Replacements in a nanobody designed against an HPt domain-containing protein

The target was an HPt domain-containing protein from Piscirickettsiaceae.

Target sequence: MTHPTLEKPTLDELFELLDGDLDAILTPFLEQLPKLINDILLGMEAQQAAAVFHAAHTLKSSAANIGGLQLSETSRQIEALGKADELDQVAPLLPQLEKQAADLEQAISDYMANR

Starting nanobody, numbered sequentially like the target and not by an antibody scheme: QVQLQESGGGLVQAGGSLRLSCAASGSEFEVFPMGWYRQAPGKEREFVAGISIDTGDLYADSVKGRFTISRDNAKNTVYLQMNSLKPEDTAVYYCAVRNRSNVGPSSPKRLDYYYWGQGTQVTVSS

Here is the predicted structure of the unmutated complex.
Amino acid sequence: MTHPTLEKPTLDELFELLDGDLDAILTPFLEQLPKLINDILLGMEAQQAAAVFHAAHTLKSSAANIGGLQLSETSRQIEALGKADELDQVAPLLPQLEKQAADLEQAISDYMANR
Amino acid sequence: QVQLQESGGGLVQAGGSLRLSCAASGSEFEVFPMGWYRQAPGKEREFVAGISIDTGDLYADSVKGRFTISRDNAKNTVYLQMNSLKPEDTAVYYCAVRNRSNVGPSSPKRLDYYYWGQGTQVTVSS
């Protein structure tokens, strides 16, 4: 149920797999993250469930790939609600989504500074 | 502090066209989404068009096919080309930009996810 902000064993595994070149994964993610958050918000403003679904789907996968399981889980919930055209149930999750994105960005920055 | 200046509104006959501009100035901002909203008398402010990264530009169903949003990143300006205007498009049109601090590393800011311009009046006569 409860996930850490950043799953460090996932990043450690990627570090080993990528021969220490984690920046090639983390830097693009940090650049993409605020854009994906904004796309979810825009889809909500437009009340277009497909846009919410697609942006949340991408964020779910991207966050999971780098160990952001907390954000990935919230994105999964938003993805499912968007697919079901239940946007009134997405709205209360948006403050949590934004906080988790900010926390993940900070956790990634801290991880990169310590490697 | 971000400041937004809308321009290009006015009075136009039904079927006509207008092009709105929104220039952002002031503090640094790297902003998505930038978009257009409108508020008709007695109605709530509603979304019109916005710039998206993954799904292409988004439009309210009522304006799709008639309005086109575009952005000039070098000038930090967003445009709304409005064609085939109808009397029901009559409203004050607002440019909006998201406060960057809502996606930063600190705690989320409270209520103000967007900065808003003062608006520009569009009136479409029948």

All structures and effects on binding described here were computed, and none was measured.

(1) The first mutant was G50R+I53V+R98S. In the nanobody's CDR2, Gly50 grazed target Leu42 and Ile53 lay against target Lys35. Arg98, in CDR3, rested on target Leu41 and formed a salt bridge with target Glu98. Predicted binding after these replacements was weaker than for the starting design, which remained the parent. The mutant could not be placed on the target with confidence. A bulky, charged arginine may have fitted poorly beside Leu42, or the shorter side chains at 53 and 98 may have fallen short of their partners, but the effects could not be separated.

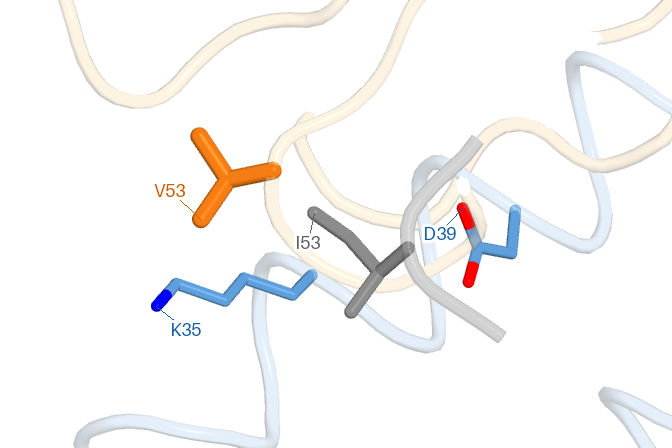
I53V, overlaid on the parent's pose near target Lys35 and Asp39, with the old side chain in gray, the new one in orange and target residues in blue. Dashes in these pictures mark polar contacts in a single prediction; only those that persist from model to model count as bonds in the text.

(2) L58T altered a CDR2 leucine that sat against a nonpolar patch formed by target Leu42, Ala46 and Ala51. The computed effect was to reduce target engagement relative to the parent, and the replacement was dropped. No reliable binding pose emerged. Threonine is shorter and more polar than leucine and branches close to the backbone, so it probably covered the patch less well.

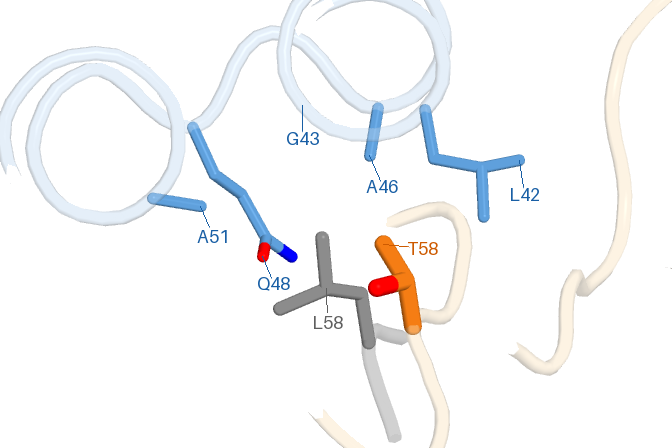
L58T with target Leu42, Gly43, Ala46, Gln48 and Ala51.

(3) R98N changed only the CDR3 arginine that touched target Leu41 and paired with target Glu98. With R98N in place, binding was predicted to be weaker than for the parent, so Arg98 was retained. The position of this mutant on the target was also uncertain. Arginine offers a long aliphatic stem for packing and a positive tip for an acidic partner. Asparagine, like the serine in mutant 1, offers neither, which may explain the loss.

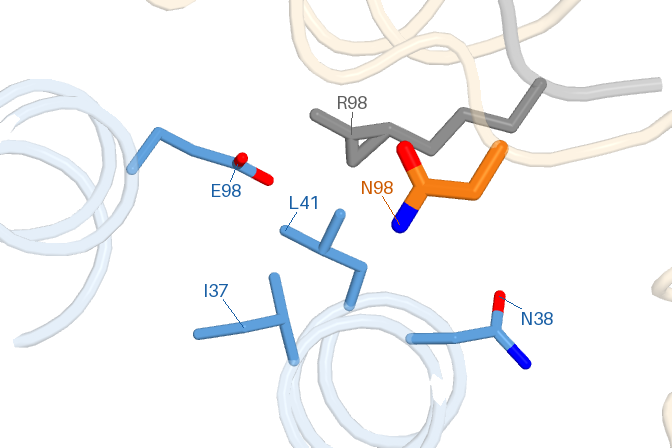
R98N with target Ile37, Asn38, Leu41 and Glu98.

(4) P33N+D54S+D112G placed a replacement in each CDR. In the parent, Pro33 contacted target Asn38, Asp54 lay close to the like charge of target Asp39, and Asp112 had no consistent partner. There was reason to expect stronger binding from this combination, and it became the parent. Asn33 stayed against Asn38. Ser54 made backbone and side-chain hydrogen bonds with Asp39 and touched target Ala55, while the backbone of Gly112 bonded to target Glu45. Nanobody Thr55, Leu111 and Tyr113 gained contacts with target His54, Leu94 and Leu42, respectively, although Leu58 lost target Ala46. Exchanging a repelled carboxylate for a hydroxyl was a plausible source of the gain, as was removing negative charge from CDR3 opposite an acidic surface. None of the replacements was tested alone.

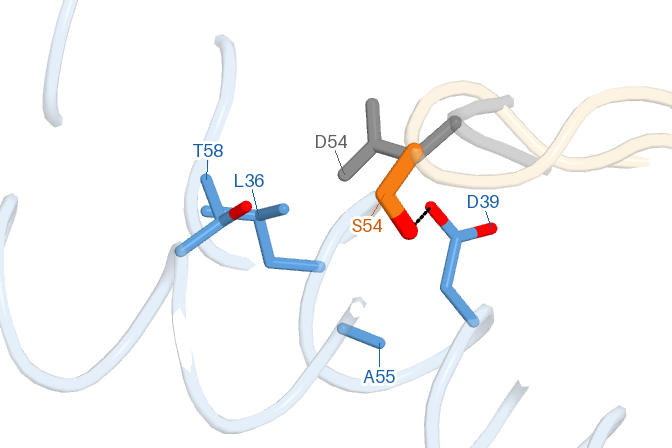
D54S with target Leu36, Asp39, Ala55 and Thr58.

(5) L58V+G104Y+P108M was built on the new parent, in which Leu58 contacted target Leu42 and Ala51. In CDR3, Gly104 only brushed target Glu98, and Pro108 lay on target Pro95. The mutant showed reduced binding in the prediction and was set aside. It had no dependable pose. Valine has the short, branched shape of threonine without the hydroxyl, so the result was consistent with a need for reach at position 58. However, replacing a glycine and a proline could equally have disturbed the shape of CDR3.

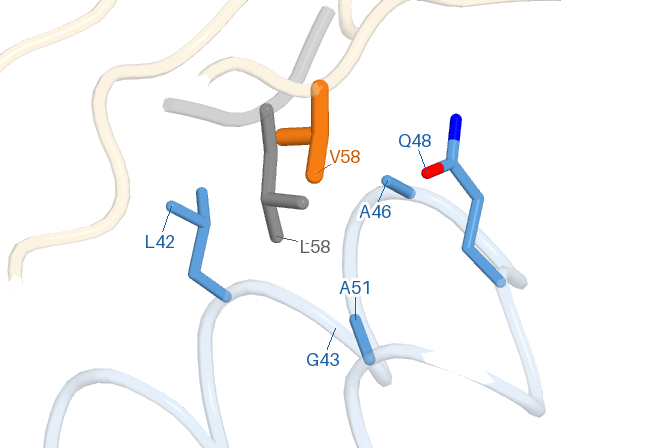
L58V with target Leu42, Gly43, Ala46, Gln48 and Ala51.

(6) L111R replaced a CDR3 leucine that touched target Met44, Glu45 and Leu94 and made a backbone hydrogen bond to Glu45. Modelled binding after L111R was about the same, and the parent was kept. The nanobody shifted on the target, and Arg111 found no steady partner. The bond from Gly112 to target Glu45 and the contact of Tyr113 with target Leu42 also disappeared. The contacts did not explain why these losses cost so little.

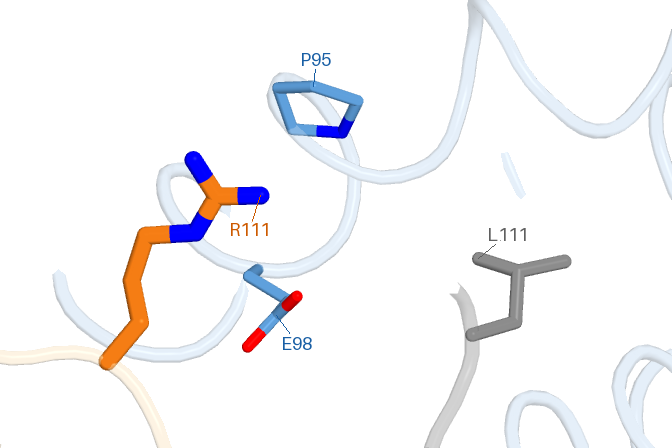
L111R near target Pro95 and Glu98, with the parent overlaid on the mutant's pose.

(7) S101Y enlarged a CDR3 serine that made no consistent contact with the target. Its predicted effect was improved engagement relative to the parent, and it was carried forward. Tyr101 lay against target Pro34, Ile37, Ala101 and Ala102, spanning two helical segments. Nanobody Phe32 and Ile51 gained backbone hydrogen bonds to target Asn38, and Arg100 reached target Pro34. Meanwhile, Asn33 lost its packing on target Asn38, framework Tyr37 left target Glu45, and the salt bridge from nanobody Arg98 to target Glu98 opened. The aromatic ring probably buried enough nonpolar surface, beyond the reach of serine, to outweigh these losses. The result also suggested that the value of Arg98 did not rest on its salt bridge alone.

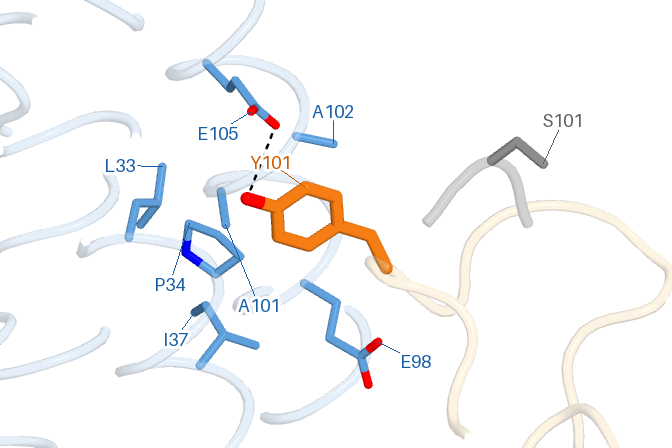
S101Y with target Leu33, Pro34, Ile37, Glu98, Ala101, Ala102 and Glu105, the parent being overlaid on the mutant's pose.

(8) G50P+L58E+Y59V fell within CDR2. In the parent, Gly50 was at the edge of contact with target Leu42, Leu58 covered target Leu42, Ala46 and Ala51, and the backbone of Tyr59 was hydrogen bonded to target Gln48. With these replacements in place, computed binding was far weaker than for the parent, and none was kept. No credible pose was found. Glutamate would have put a charge on the nonpolar patch, and proline, which restricts the backbone and lacks an amide hydrogen, may have distorted the start of CDR2. The share of each replacement, including Y59V, was unknown.

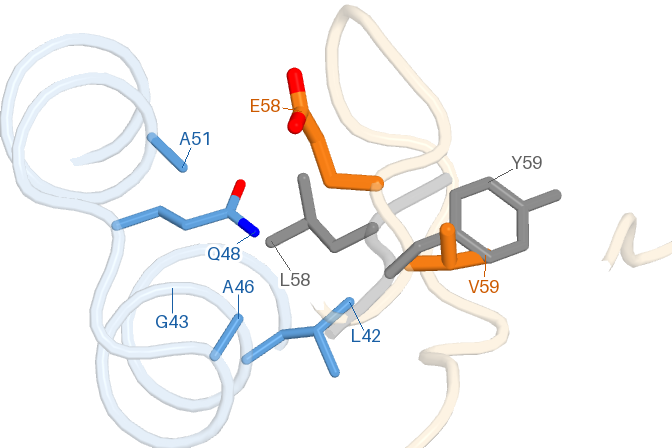
L58E and Y59V, overlaid on the parent's pose beside target Leu42, Gly43, Ala46, Gln48 and Ala51.

(9) I51D changed a CDR2 residue whose contact with the target was a backbone hydrogen bond to Asn38. The calculations gave reason to expect weaker binding, and Ile51 was retained. Asp51 made only marginal contact with target Asp39 and Leu42. The hydrogen bonds from nanobody Phe32 and Arg98 to target Asn38 were lost, as was the contact of Val103 with target Lys99. A carboxylate near Asp39 was probably unfavorable. Isoleucine at this position also commonly packs into the nanobody's own core, so aspartate may have unsettled the neighboring loops.

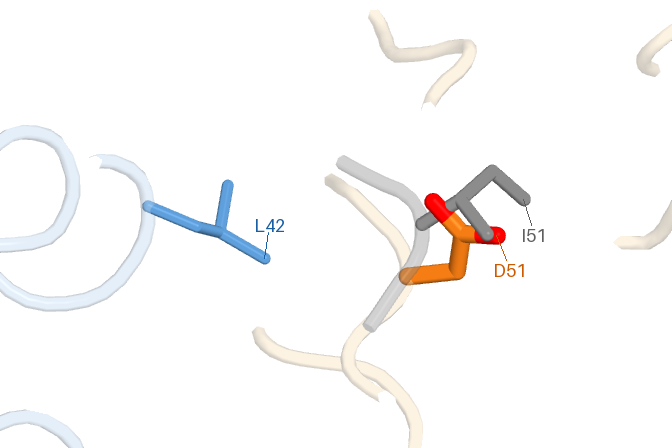
I51D with target Leu42.

(10) G56L added a side chain at a CDR2 position that had no stable contact with the target. The G56L mutant showed improved predicted binding and became the parent. Leu56 settled against target Asp39 and Leu42. Nanobody Asn33 regained its packing on target Asn38 and hydrogen bonded to that residue's backbone, and Leu58 extended to target Gln48. Phe32 lost contact with target Lys35, and both Phe32 and Ile51 gave up their backbone bonds to Asn38, so those bonds appeared dispensable. The likely benefit was that Leu56 joined Leu58 in shielding target Leu42 from water, without bringing a charge to Asp39.

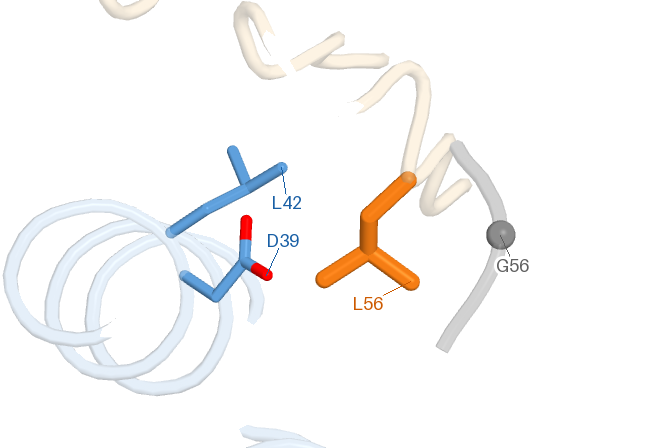
G56L with target Asp39 and Leu42.

(11) Y113F removed the hydroxyl from a CDR3 tyrosine that rested on target Glu45. The modelled effect left engagement comparable to that of the parent, and the replacement was not adopted. Phe113 touched both Glu45 and Leu42 of the target. Nanobody Phe32 regained target Lys35, whereas Tyr101 lost its packing and hydrogen bond with target Glu105. The hydroxyl at 113 seemed to contribute little, although the gains and losses elsewhere may have cancelled.

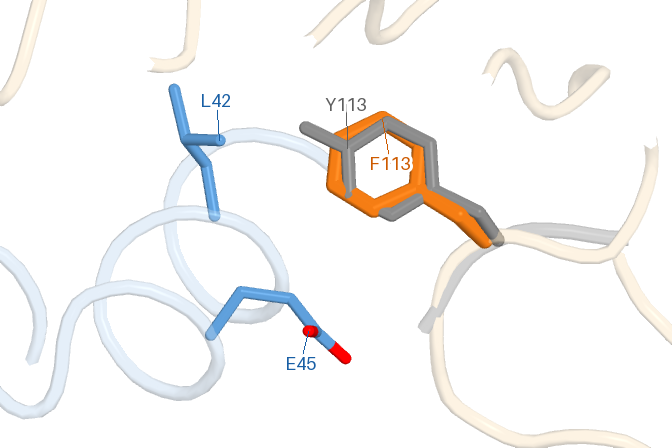
Y113F with target Leu42 and Glu45.

(12) P108R replaced a CDR3 proline that, in this parent, no longer made steady contact with the target. With P108R in place, binding was predicted to be about the same, and the parent was unchanged. Arg108 also stayed clear of the target. It probably faced solvent, where a positive charge would gain little without an acidic partner in reach.

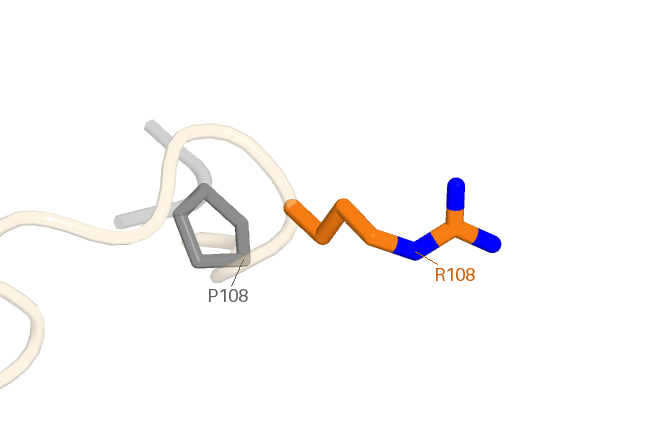
P108R, with no target residue close enough to be drawn.

(13) L56V+L58T+Y101R involved both CDR2 and CDR3. Leu56 had contacted target Asp39 and Leu42, and Leu58 target Leu42, Ala46, Gln48 and Ala51. Tyr101 had lain across target Pro34, Ile37, Ala101, Ala102 and Glu105, with a hydrogen bond to the last. There was reason to expect much weaker binding from this mutant, and it was discarded. Its placement on the target was unresolved. Shortening both leucines while exchanging the ring for a charged chain probably compromised both nonpolar patches, despite the chance for arginine to pair with Glu105. Only L58T had been tested alone, with an unfavorable prediction in an earlier parent.

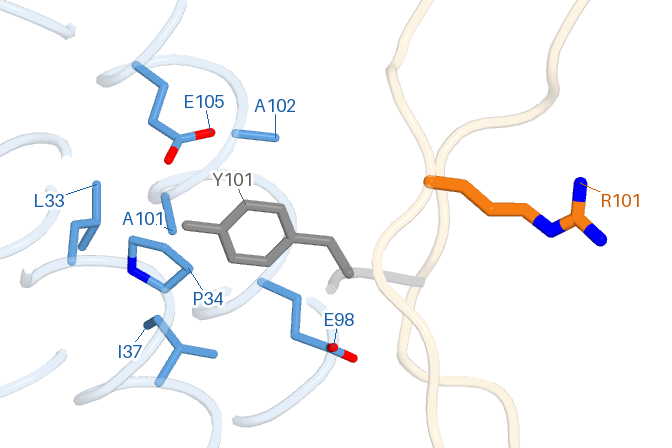
Y101R, overlaid on the parent's pose with target Leu33, Pro34, Ile37, Glu98, Ala101, Ala102 and Glu105.

(14) S106V changed a CDR3 serine with no regular partner on the target. Computed binding after S106V was essentially the same, and the replacement was not kept. Val106 likewise made no steady contact. Nanobody Phe32 picked up target Lys35, and Leu111 lost target Leu94. The added nonpolar group apparently had no target surface to cover.

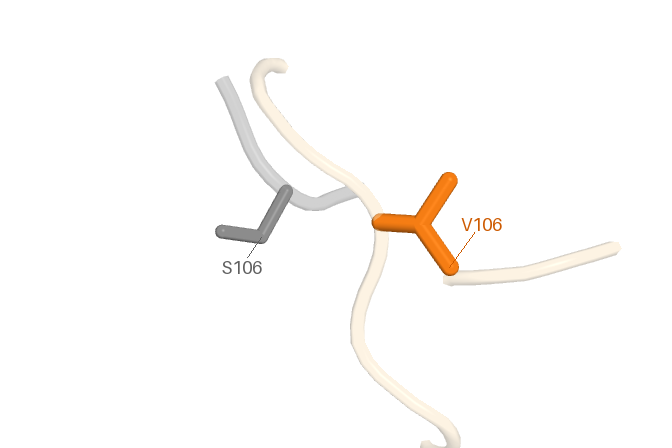
S106V, with no target residue within drawing range.

(15) V103D introduced a charge at a CDR3 valine that lay against target Glu98 and Lys99. Its predicted effect on engagement was negligible, and the parent was retained. Asp103 held no stable contact, even with Lys99, and nanobody Tyr101 lost its packing on target Glu105. The valine's contacts were probably peripheral, leaving aspartate free to remain in water.

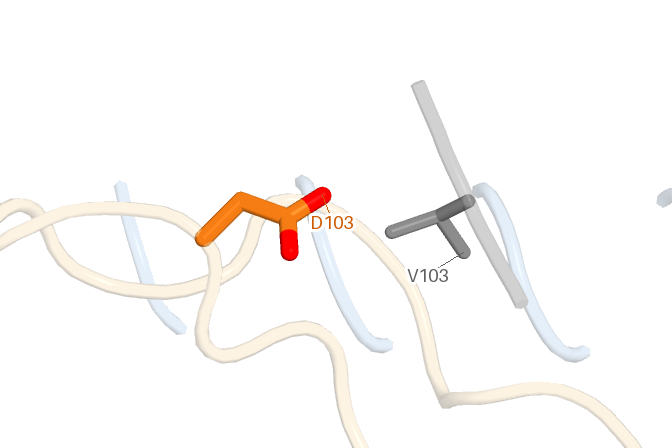
V103D, with the parent overlaid on the mutant's pose and no target residue near enough to be drawn.

The best design was mutant 10, which carried P33N+D54S+G56L+S101Y+D112G. It was predicted to bind far better than the starting nanobody, and its interface was modelled with confidence.

Final sequence: QVQLQESGGGLVQAGGSLRLSCAASGSEFEVFNMGWYRQAPGKEREFVAGISISTLDLYADSVKGRFTISRDNAKNTVYLQMNSLKPEDTAVYYCAVRNRYNVGPSSPKRLGYYYWGQGTQVTVSS

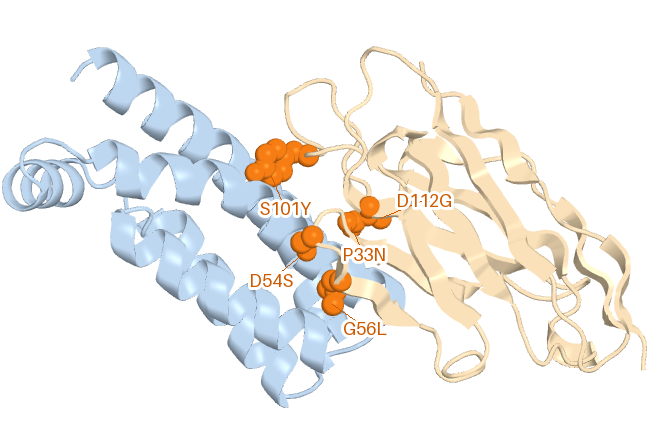
The final complex, with the target in pale blue, the nanobody in pale orange and the side chains that differ from the start as orange spheres.

Overall, the predictions favored covering two nonpolar patches on the target's largely helical face. The patch around target Leu42, Ala46 and Ala51 suited leucines at nanobody positions 56 and 58, flanked by framework Phe47 on target Glu45 and Ala46. The patch formed by target Pro34, Ile37, Ala101 and Ala102 suited a large aromatic residue at 101, where tyrosine could also hydrogen bond to target Glu105.

Around these patches, the models favored neutral polar or basic partners for the target's polar and acidic residues. Nanobody Ser52 and Ser54 bonded to target Asp39, Tyr37 to target Glu45, and the Tyr59 backbone to target Gln48. Asn33, Arg98 and the Arg100 backbone engaged target Asn38, and the two arginines formed salt bridges with target Glu98 and Glu105, respectively. Of these residues, only Arg98 was replaced alone, and the result favored its long, basic side chain.

The predictions argued against short or charged residues at 58, short neutral residues at 98, and acidic residues near target Asp39, as at 51 and probably 54. The single replacements at 103, 106, 108, 111 and 113 made little computed difference, and added charge or hydrophobicity brought no predicted gain where the side chain did not reach the target.